Q: The target is an isochorismatase-like domain-containing protein from Finegoldia, possibly just one domain of it, and the binder is a 67-residue minibinder. How does the starting design sit?
Target sequence: MEKFNVNKDDMIILLIDLQEKLVPVLHDNEYVINHTKAVLEMARIYDIPVITTRQYPKGLGDTVECLKEYETKVFDKVDFTAKLDDVMNEIKKTGRKQIVVVGAETHICVYQTIRDLIDDYKMIVLEDCVTSRRVENKMNAIANFREMNCLVINSETLIFDILKRAGSAEFKTLSKLIK
Starting binder sequence: NRAREIMSRFDLDDPEGREAHNVFYTIYYILGEIGPVPEVVRQFLDAAEDFSPEYAELFLEMAREFQ

Folding the sequences together gives this model.
Amino acid sequence: MEKFNVNKDDMIILLIDLQEKLVPVLHDNEYVINHTKAVLEMARIYDIPVITTRQYPKGLGDTVECLKEYETKVFDKVDFTAKLDDVMNEIKKTGRKQIVVVGAETHICVYQTIRDLIDDYKMIVLEDCVTSRRVENKMNAIANFREMNCLVINSETLIFDILKRAGSAEFKTLSKLIK
Amino acid sequence: NRAREIMSRFDLDDPEGREAHNVFYTIYYILGEIGPVPEVVRQFLDAAEDFSPEYAELFLEMAREFQ
Repeated sequence: MEKFNVNKDDMIILLIDLQEKLVPVLHDNEYVINHTKAVLEMARIYDIPVITTRQYPKGLGDTVECLKEYETKVFDKVDFTAKLDDVMNEIKKTGRKQIVVVGAETHICVYQTIRDLIDDYKMIVLEDCVTSRRVENKMNAIANFREMNCLVINSETLIFDILKRAGSAEFKTLSKLIK
Repeated sequence: NRAREIMSRFDLDDPEGREAHNVFYTIYYILGEIGPVPEVVRQFLDAAEDFSPEYAELFLEMAREFQ
């Protein structure tokens, strides 16, 4: 099935709204941040582009400190969807068609972004890298993503699929971050 | 409730109205859950400065409800 074939050379990471005032109130935030960091480290190792959004940073603040080193292109928004002209221009510059979505909130900004892009891109959600303030909202959105022909996997599945085999240095580094 | 009444008065067919509505939502439903109340009030007052008078008044109205 082509839906389940991931290709690191055709991939982008879209990091949505993991901000200073929002993250502390998210369900399972430490777990989600740690797994998101592992995915971003993988992106750095394999030169996978990362595009970041921030919702109303005047109120919600900056991307959380531990993820800032992975930022390259950052776009501010008040729309809930990340389908912004600026963001789409950056995605189009890459020529890449597989978008891995991480961030929050799963049922608002993540949901609207996936719905807006699903007809034009292969959308991949990492269920251990997305969350909401309430777990019920996250779980409902995840169920809807599966209905939308979105690939729902987790960080470990993605990282091991990209690795294909146990590589010595990369495998050790990434395996340690995932646990 | 009062926040929903105020939010219904943003004109969502107007691009500025939609932007203001989304900012109001972010302050009320996200920052409002976090607190503290003086910070939420400050955010409403600050946001009012970014919009046309009609929308700005909605932010000021909500700030008064917290005080």

A: Mostly through its second helix. There, the binder's Val23, Thr26, Ile27, Ile30 and Leu31 cover a patch including the target's Tyr56, Gly59, Leu60 and Val78. Glu19 also lies on Val78, Tyr25 rests on Phe80, and Ile34 meets Lys21 and Val25. The Asn22 side chain hydrogen-bonds to the backbone of Val78, the backbone of Tyr29 bonds to Arg133, and Glu33 forms salt bridges with Arg133 and Arg134. From the third helix, Asp50 pairs with the target's Lys58. All structures and binding effects here are computed, not measured; they are plausible, but remain predictions.

Q: Trial 1 puts lysine in place of Leu31 and lysine in place of Glu33, both on helix 2. What is the result?

A: The pair is computed to be strongly unfavorable, so the parent stays as it is. Leu31 had packed on the target's Gly59 and Leu60, and Glu33 had paired with its two arginines. With both lysines in, the model finds no placement it trusts, so there are no new contacts to read. A likely reason is charge: Lys33 would face Arg133 and Arg134, positive against positive. The trial cannot divide the blame between the two substitutions.

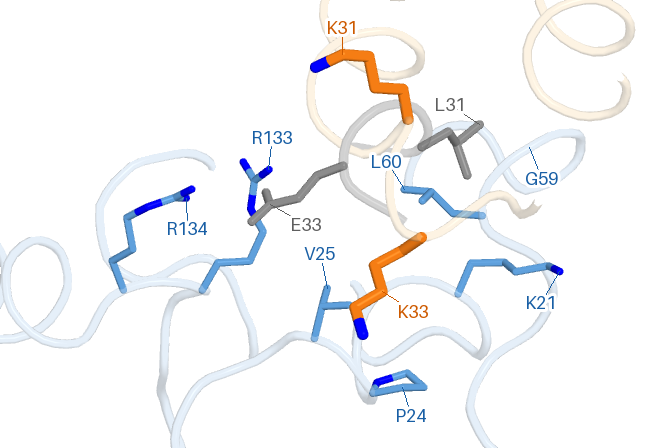
Close-up of lysine in place of Leu31 and Glu33, laid onto the earlier pose, with old side chains gray, new ones orange and target residues, including Leu60, Arg133 and Arg134, blue. Only one of the repeated predictions is pictured each time, with dashes for its possible hydrogen bonds; some don't hold up in repeat predictions, and the text doesn't count them.

Q: Trial 2 tests valine in place of Ile34, near the end of helix 2, and valine in place of Asp50 on helix 3. How do they fare?

A: The predicted effect is negative, and neither is kept. Val34 only grazes Lys21 and Val25, where Ile34 had packed, and Val50 loses the salt bridge to the target's Lys58. Small gains elsewhere, such as Tyr25 reaching Ile108, do not make up for this. Valine is shorter than isoleucine and has no charge to offer a lysine, which probably explains the losses.

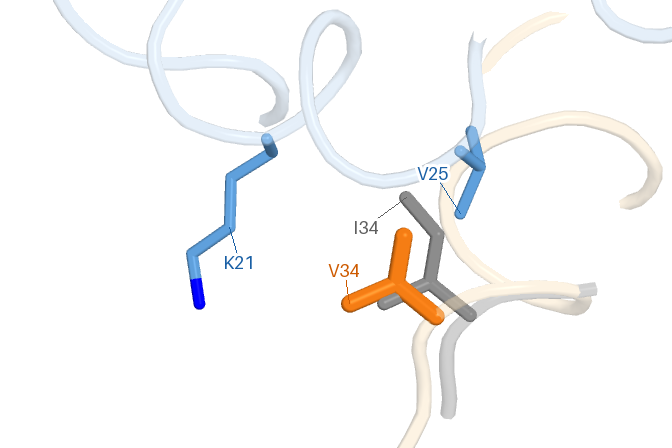
Close-up of valine in place of Ile34, with the target's Lys21 and Val25.

Q: In trial 3, methionine in place of Tyr25 joins arginine in place of Ile34, both on helix 2. Does the parent change?

A: No; the pair is computed to be unfavorable. Met25 still packs on the target's Phe80, but Asn22 no longer does. Arg34 keeps Val25 and loses Lys21. A plausible inference is that arginine is poorly suited to a spot beside a lysine of like charge, though the methionine may contribute too.

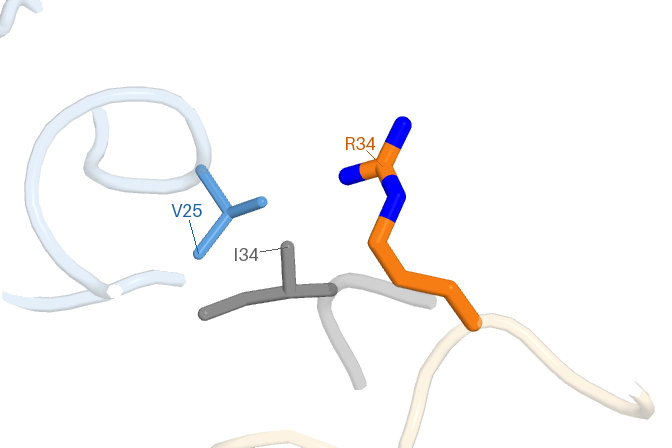
Close-up of arginine in place of Ile34, with the old binder laid onto the new pose and the target's Val25 drawn.

Q: Trial 4 places serine in place of Ile34 and valine in place of Gly35, the loop residue just after it. What then?

A: This pair is computed to be favorable, and both substitutions enter the parent. Ser34 gives up Val25, but its side chain hydrogen-bonds to the backbone of the target's Lys21. Val35 packs on the same lysine, which Gly35 did not touch. The gain may come from swapping some greasy contact for a polar one while adding a side chain next door; the two effects are not separated.

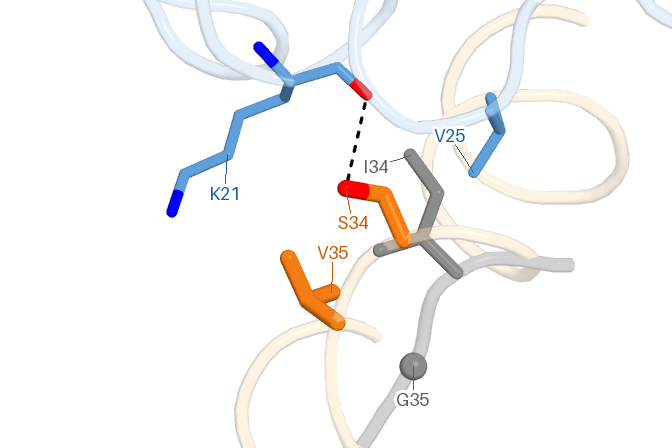
Close-up of serine in place of Ile34 and valine in place of Gly35, with the target's Lys21 and Val25.

Q: Trial 5 works from that parent: aspartate in place of Tyr29, mid-helix 2, and valine in place of Ser34. What do the predictions say?

A: The predicted effect is negative, so Tyr29 and Ser34 remain. Asp29 keeps the backbone hydrogen bond to the target's Arg133 and adds a salt bridge to it. Val34 regains Val25 but cannot make serine's hydrogen bond to Lys21. That lost polar contact may outweigh the new charge pair, although the contacts alone do not settle it.

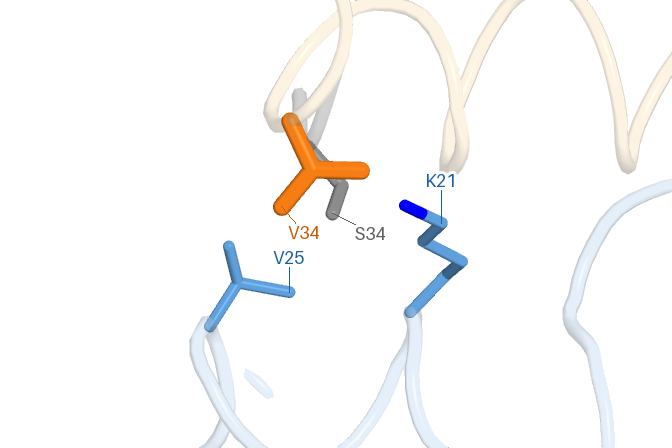
Close-up of valine in place of Ser34, with the target's Lys21 and Val25.

Q: Trial 6 brings asparagine in place of Ser34 and glutamate in place of Ala47, on helix 3. Is the pair kept?

A: It is not: the pair is computed to be strongly unfavorable. The contacts do not show why. Asn34 keeps the hydrogen bond to Lys21 and adds Val25, while Glu47 bonds to the target's Tyr56 and pairs with Lys58. The one visible loss is the Gln43 side chain's hydrogen bond to the backbone of Lys58. More contacts, evidently, need not mean stronger predicted binding.

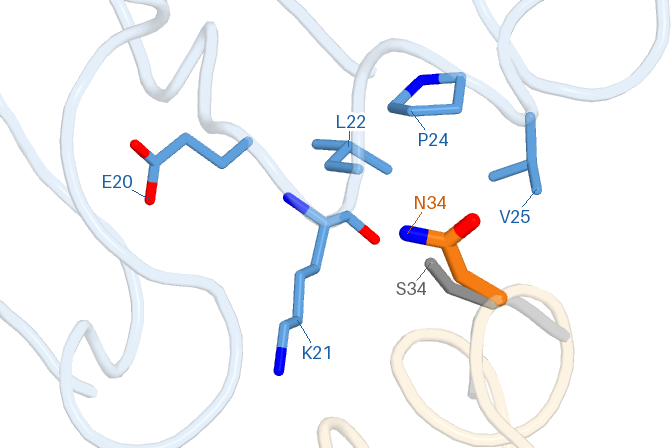
Close-up of asparagine in place of Ser34, with target residues including Lys21 and Val25.

Q: For trial 7, methionine in place of Val23 is paired with alanine in place of Glu33, both on helix 2. And the outcome?

A: Strongly negative, as predicted, and the parent holds. Met23 still packs on the target's Tyr56 and Val78, but Ala33 has no charge with which to hold Arg133 and Arg134. Asn22 also loses its bond to the Val78 backbone, and Thr26 loses Leu60. The missing charge pair is a reasonable suspect, with methionine's different shape another.

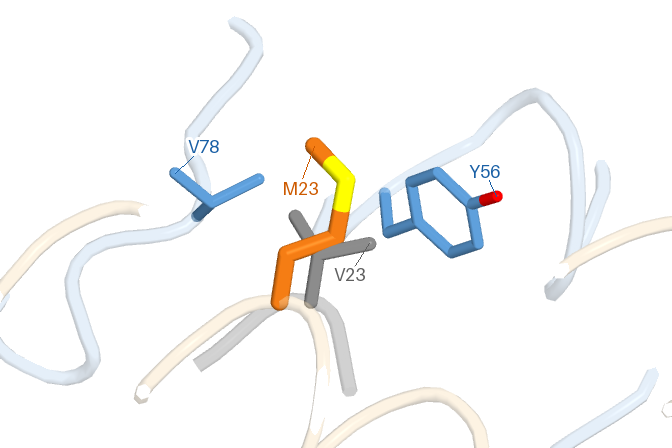
Close-up of methionine in place of Val23, with the target's Tyr56 and Val78.

Q: Trial 8 introduces two aromatics on helix 2: tryptophan in place of Glu19 and tyrosine in place of Ile30. Do they help?

A: They are computed to be strongly unfavorable, and neither is adopted. Trp19 packs on the target's Val78, as Glu19 did. Tyr30 touches far more than Ile30, including Leu22, Ile108 and Arg133, and hydrogen-bonds to Glu105. Yet Ser34 loses its packing on Lys21. Perhaps the added bulk strains the fit, but the contact list does not prove it.

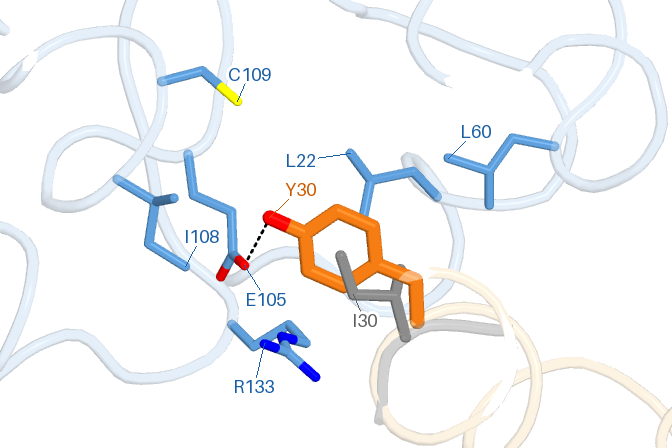
Close-up of tyrosine in place of Ile30, with target residues including Leu60, Glu105, Ile108 and Arg133.

Q: Trial 9 has tryptophan in place of Tyr25 and glutamate in place of Tyr29. Where does that lead?

A: To a new parent: the predicted effect is positive, and both substitutions are carried forward. Trp25 stays on the target's Phe80 and extends to Ile108. Glu29 keeps the backbone hydrogen bond to Arg133 and adds a salt bridge, while Ile30 now packs on that arginine as well. A larger aromatic surface and an added opposite charge both plausibly help, in shares the trial leaves open.

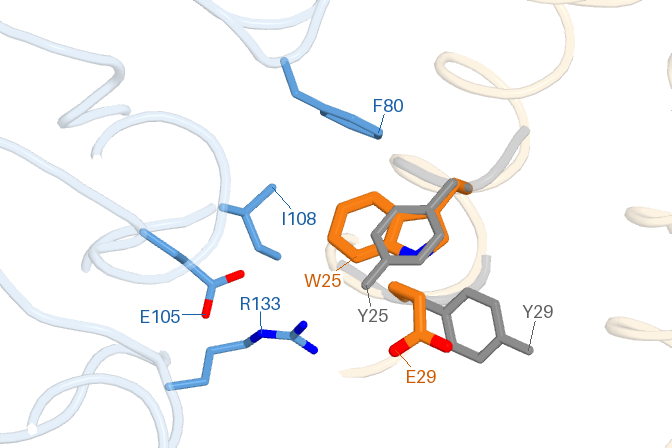
Close-up of tryptophan in place of Tyr25 and glutamate in place of Tyr29, with the target's Phe80, Glu105, Ile108 and Arg133.

Q: Trial 10 tries glutamine in place of Asn22, on helix 2, with histidine in place of Gln43, on helix 3. What changes?

A: The pair is computed to be strongly unfavorable, and the parent is unchanged. Gln22 shifts its hydrogen bond from the backbone of the target's Val78 to that of Asp79. His43 packs on Gly59 but loses Gln43's bond to the Lys58 backbone. Glutamine is one carbon longer than asparagine, which may upset a close fit.

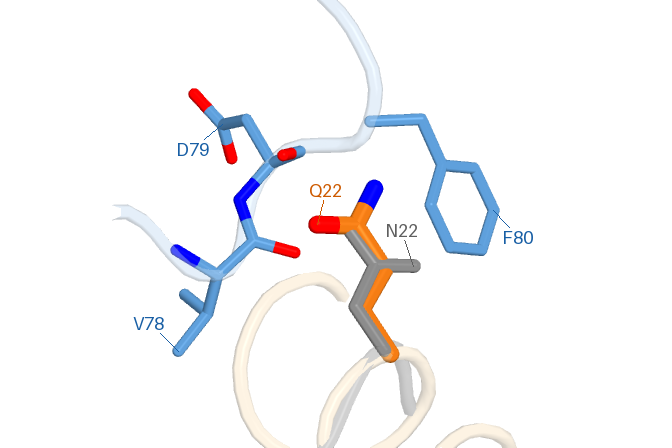
Close-up of glutamine in place of Asn22, with the target's Val78, Asp79 and Phe80.

Q: Trial 11 sets tyrosine in place of Val23 and leucine in place of Ser34. Does the design tolerate them?

A: Apparently not: the predicted effect is strongly negative, and neither is retained. The model no longer settles on a trustworthy pose, so Val23's packing on the target's Tyr56 and Val78 and Ser34's bond to Lys21 have no reliable replacement. Tyrosine's bulk in a place held by valine is one likely cause; leucine's inability to hydrogen-bond is another.

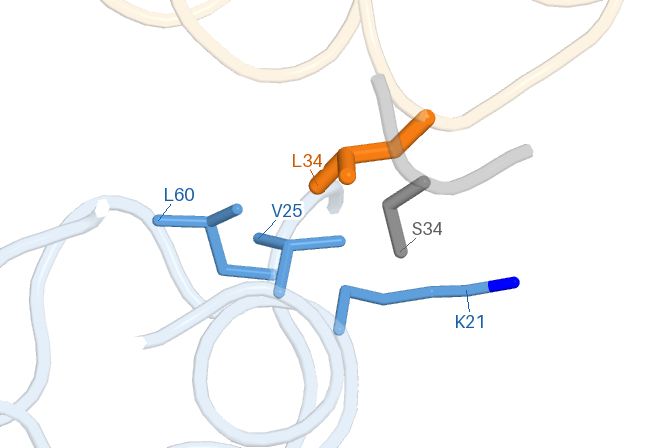
Close-up of leucine in place of Ser34, with the target's Lys21, Val25 and Leu60.

Q: Trial 12 combines alanine in place of Glu19, on helix 2, with glutamate in place of Asp50, on helix 3. How does it compare?

A: It is computed to be favorable, and both join the parent. Ala19 nearly gives up the contact with the target's Val78. Glu50 keeps the salt bridge to Lys58 and adds a hydrogen bond to Tyr56. Glutamate's extra length probably helps it serve both residues, though alanine's share is unknown.

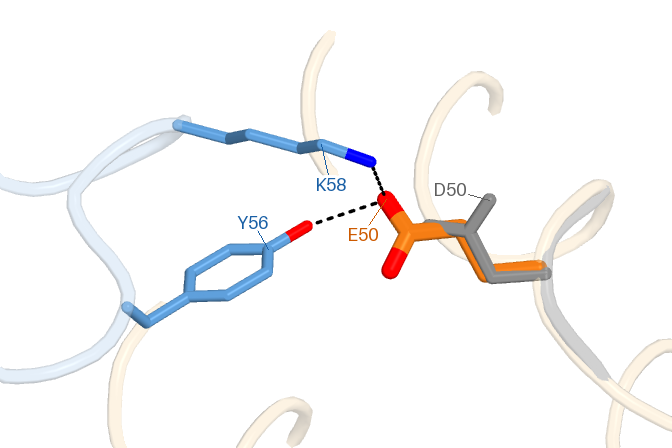
Close-up of glutamate in place of Asp50, with the target's Tyr56 and Lys58.

Q: Trial 13 is threonine in place of Gln43 and lysine in place of Glu49, both on helix 3. What is the verdict?

A: Essentially neutral by prediction, so the parent stands. Thr43 loses the hydrogen bond to the Lys58 backbone and only brushes the target's Tyr56 and Gly59. Residue 49 has no steady contact either way. Glu50 now packs on Tyr56, which may offset the loss.

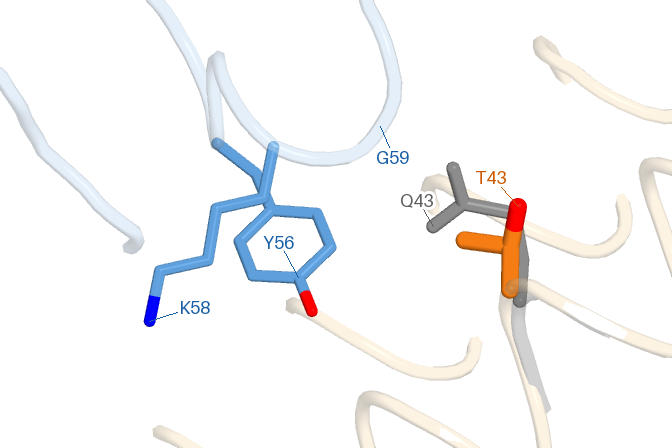
Close-up of threonine in place of Gln43, with the target's Tyr56, Lys58 and Gly59.

Q: Trial 14 exchanges lysine in place of Arg18, on helix 2, and leucine in place of Phe66, on helix 4. Any effect?

A: Almost none is predicted, and the parent remains. Neither position steadily touches the target before or after, and arginine to lysine keeps the positive charge.

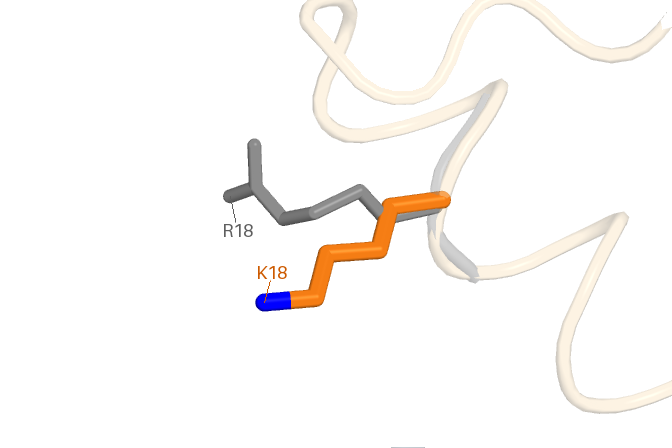
Close-up of lysine in place of Arg18, with no target residue near enough to draw.

Q: Trial 15 has glutamine in place of Arg42, on helix 3, and alanine in place of Arg64, on helix 4. And here?

A: Again the predicted change is negligible, and neither is adopted. Both positions lie away from the target, so losing two positive charges there costs no direct contact.

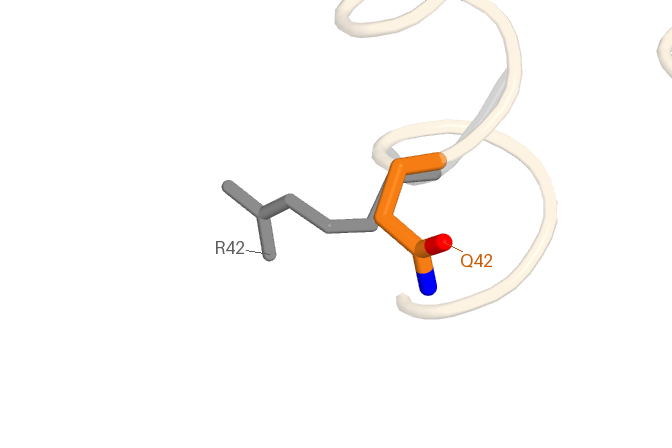
Close-up of glutamine in place of Arg42, with no target residue near enough to draw.

Q: Which design is the overall best, then?

A: The parent set in trial 12, predicted to bind far better than the start. It carries Ala19, Trp25, Glu29, Ser34, Val35 and Glu50.
Final binder sequence: NRAREIMSRFDLDDPEGRAAHNVFWTIYEILGESVPVPEVVRQFLDAAEEFSPEYAELFLEMAREFQ

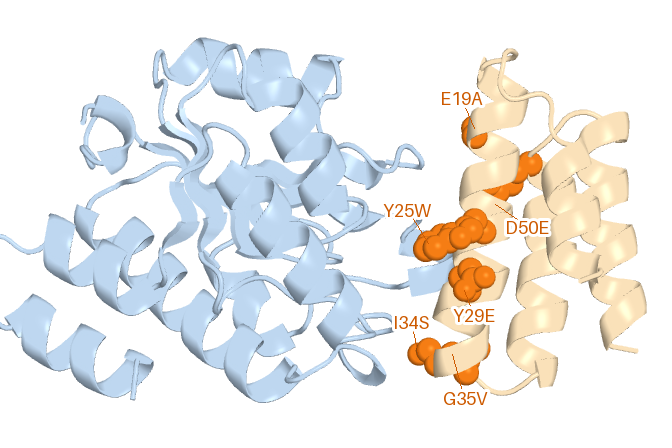
The whole final complex, target pale blue and binder pale orange, with the substituted side chains as orange spheres.

Q: What does this target want from a binder?

A: The predictions favor a helix with a compact greasy face: Val23, Ile27, Ile30 and Leu31 against the target's Tyr56, Gly59 and Leu60. Larger side chains at 23 and 30 appear only in pairs that do badly, so bulk there is a risk, not a proven fault. At 25, a broad aromatic suits Phe80 and Ile108.

Near Arg133, acids are favored. Glu33 looks important, since both pairs that remove it fare much worse. Glu29 appears in a favorable pair, but Asp29 in an unfavorable one, so a salt bridge alone guarantees nothing. Opposite Lys58, an acid at 50 is preferred, with glutamate also reaching Tyr56.

Beside Lys21, Ser34 with Val35 is the best combination tried; valine, leucine, arginine and asparagine at 34 all occur in losing pairs, each with a partner that may share the blame. Asn22 is best left alone, with the same caveat, whereas Gln43 seems replaceable by threonine. Above all, the predictions reward a contact that fits over a longer list of contacts.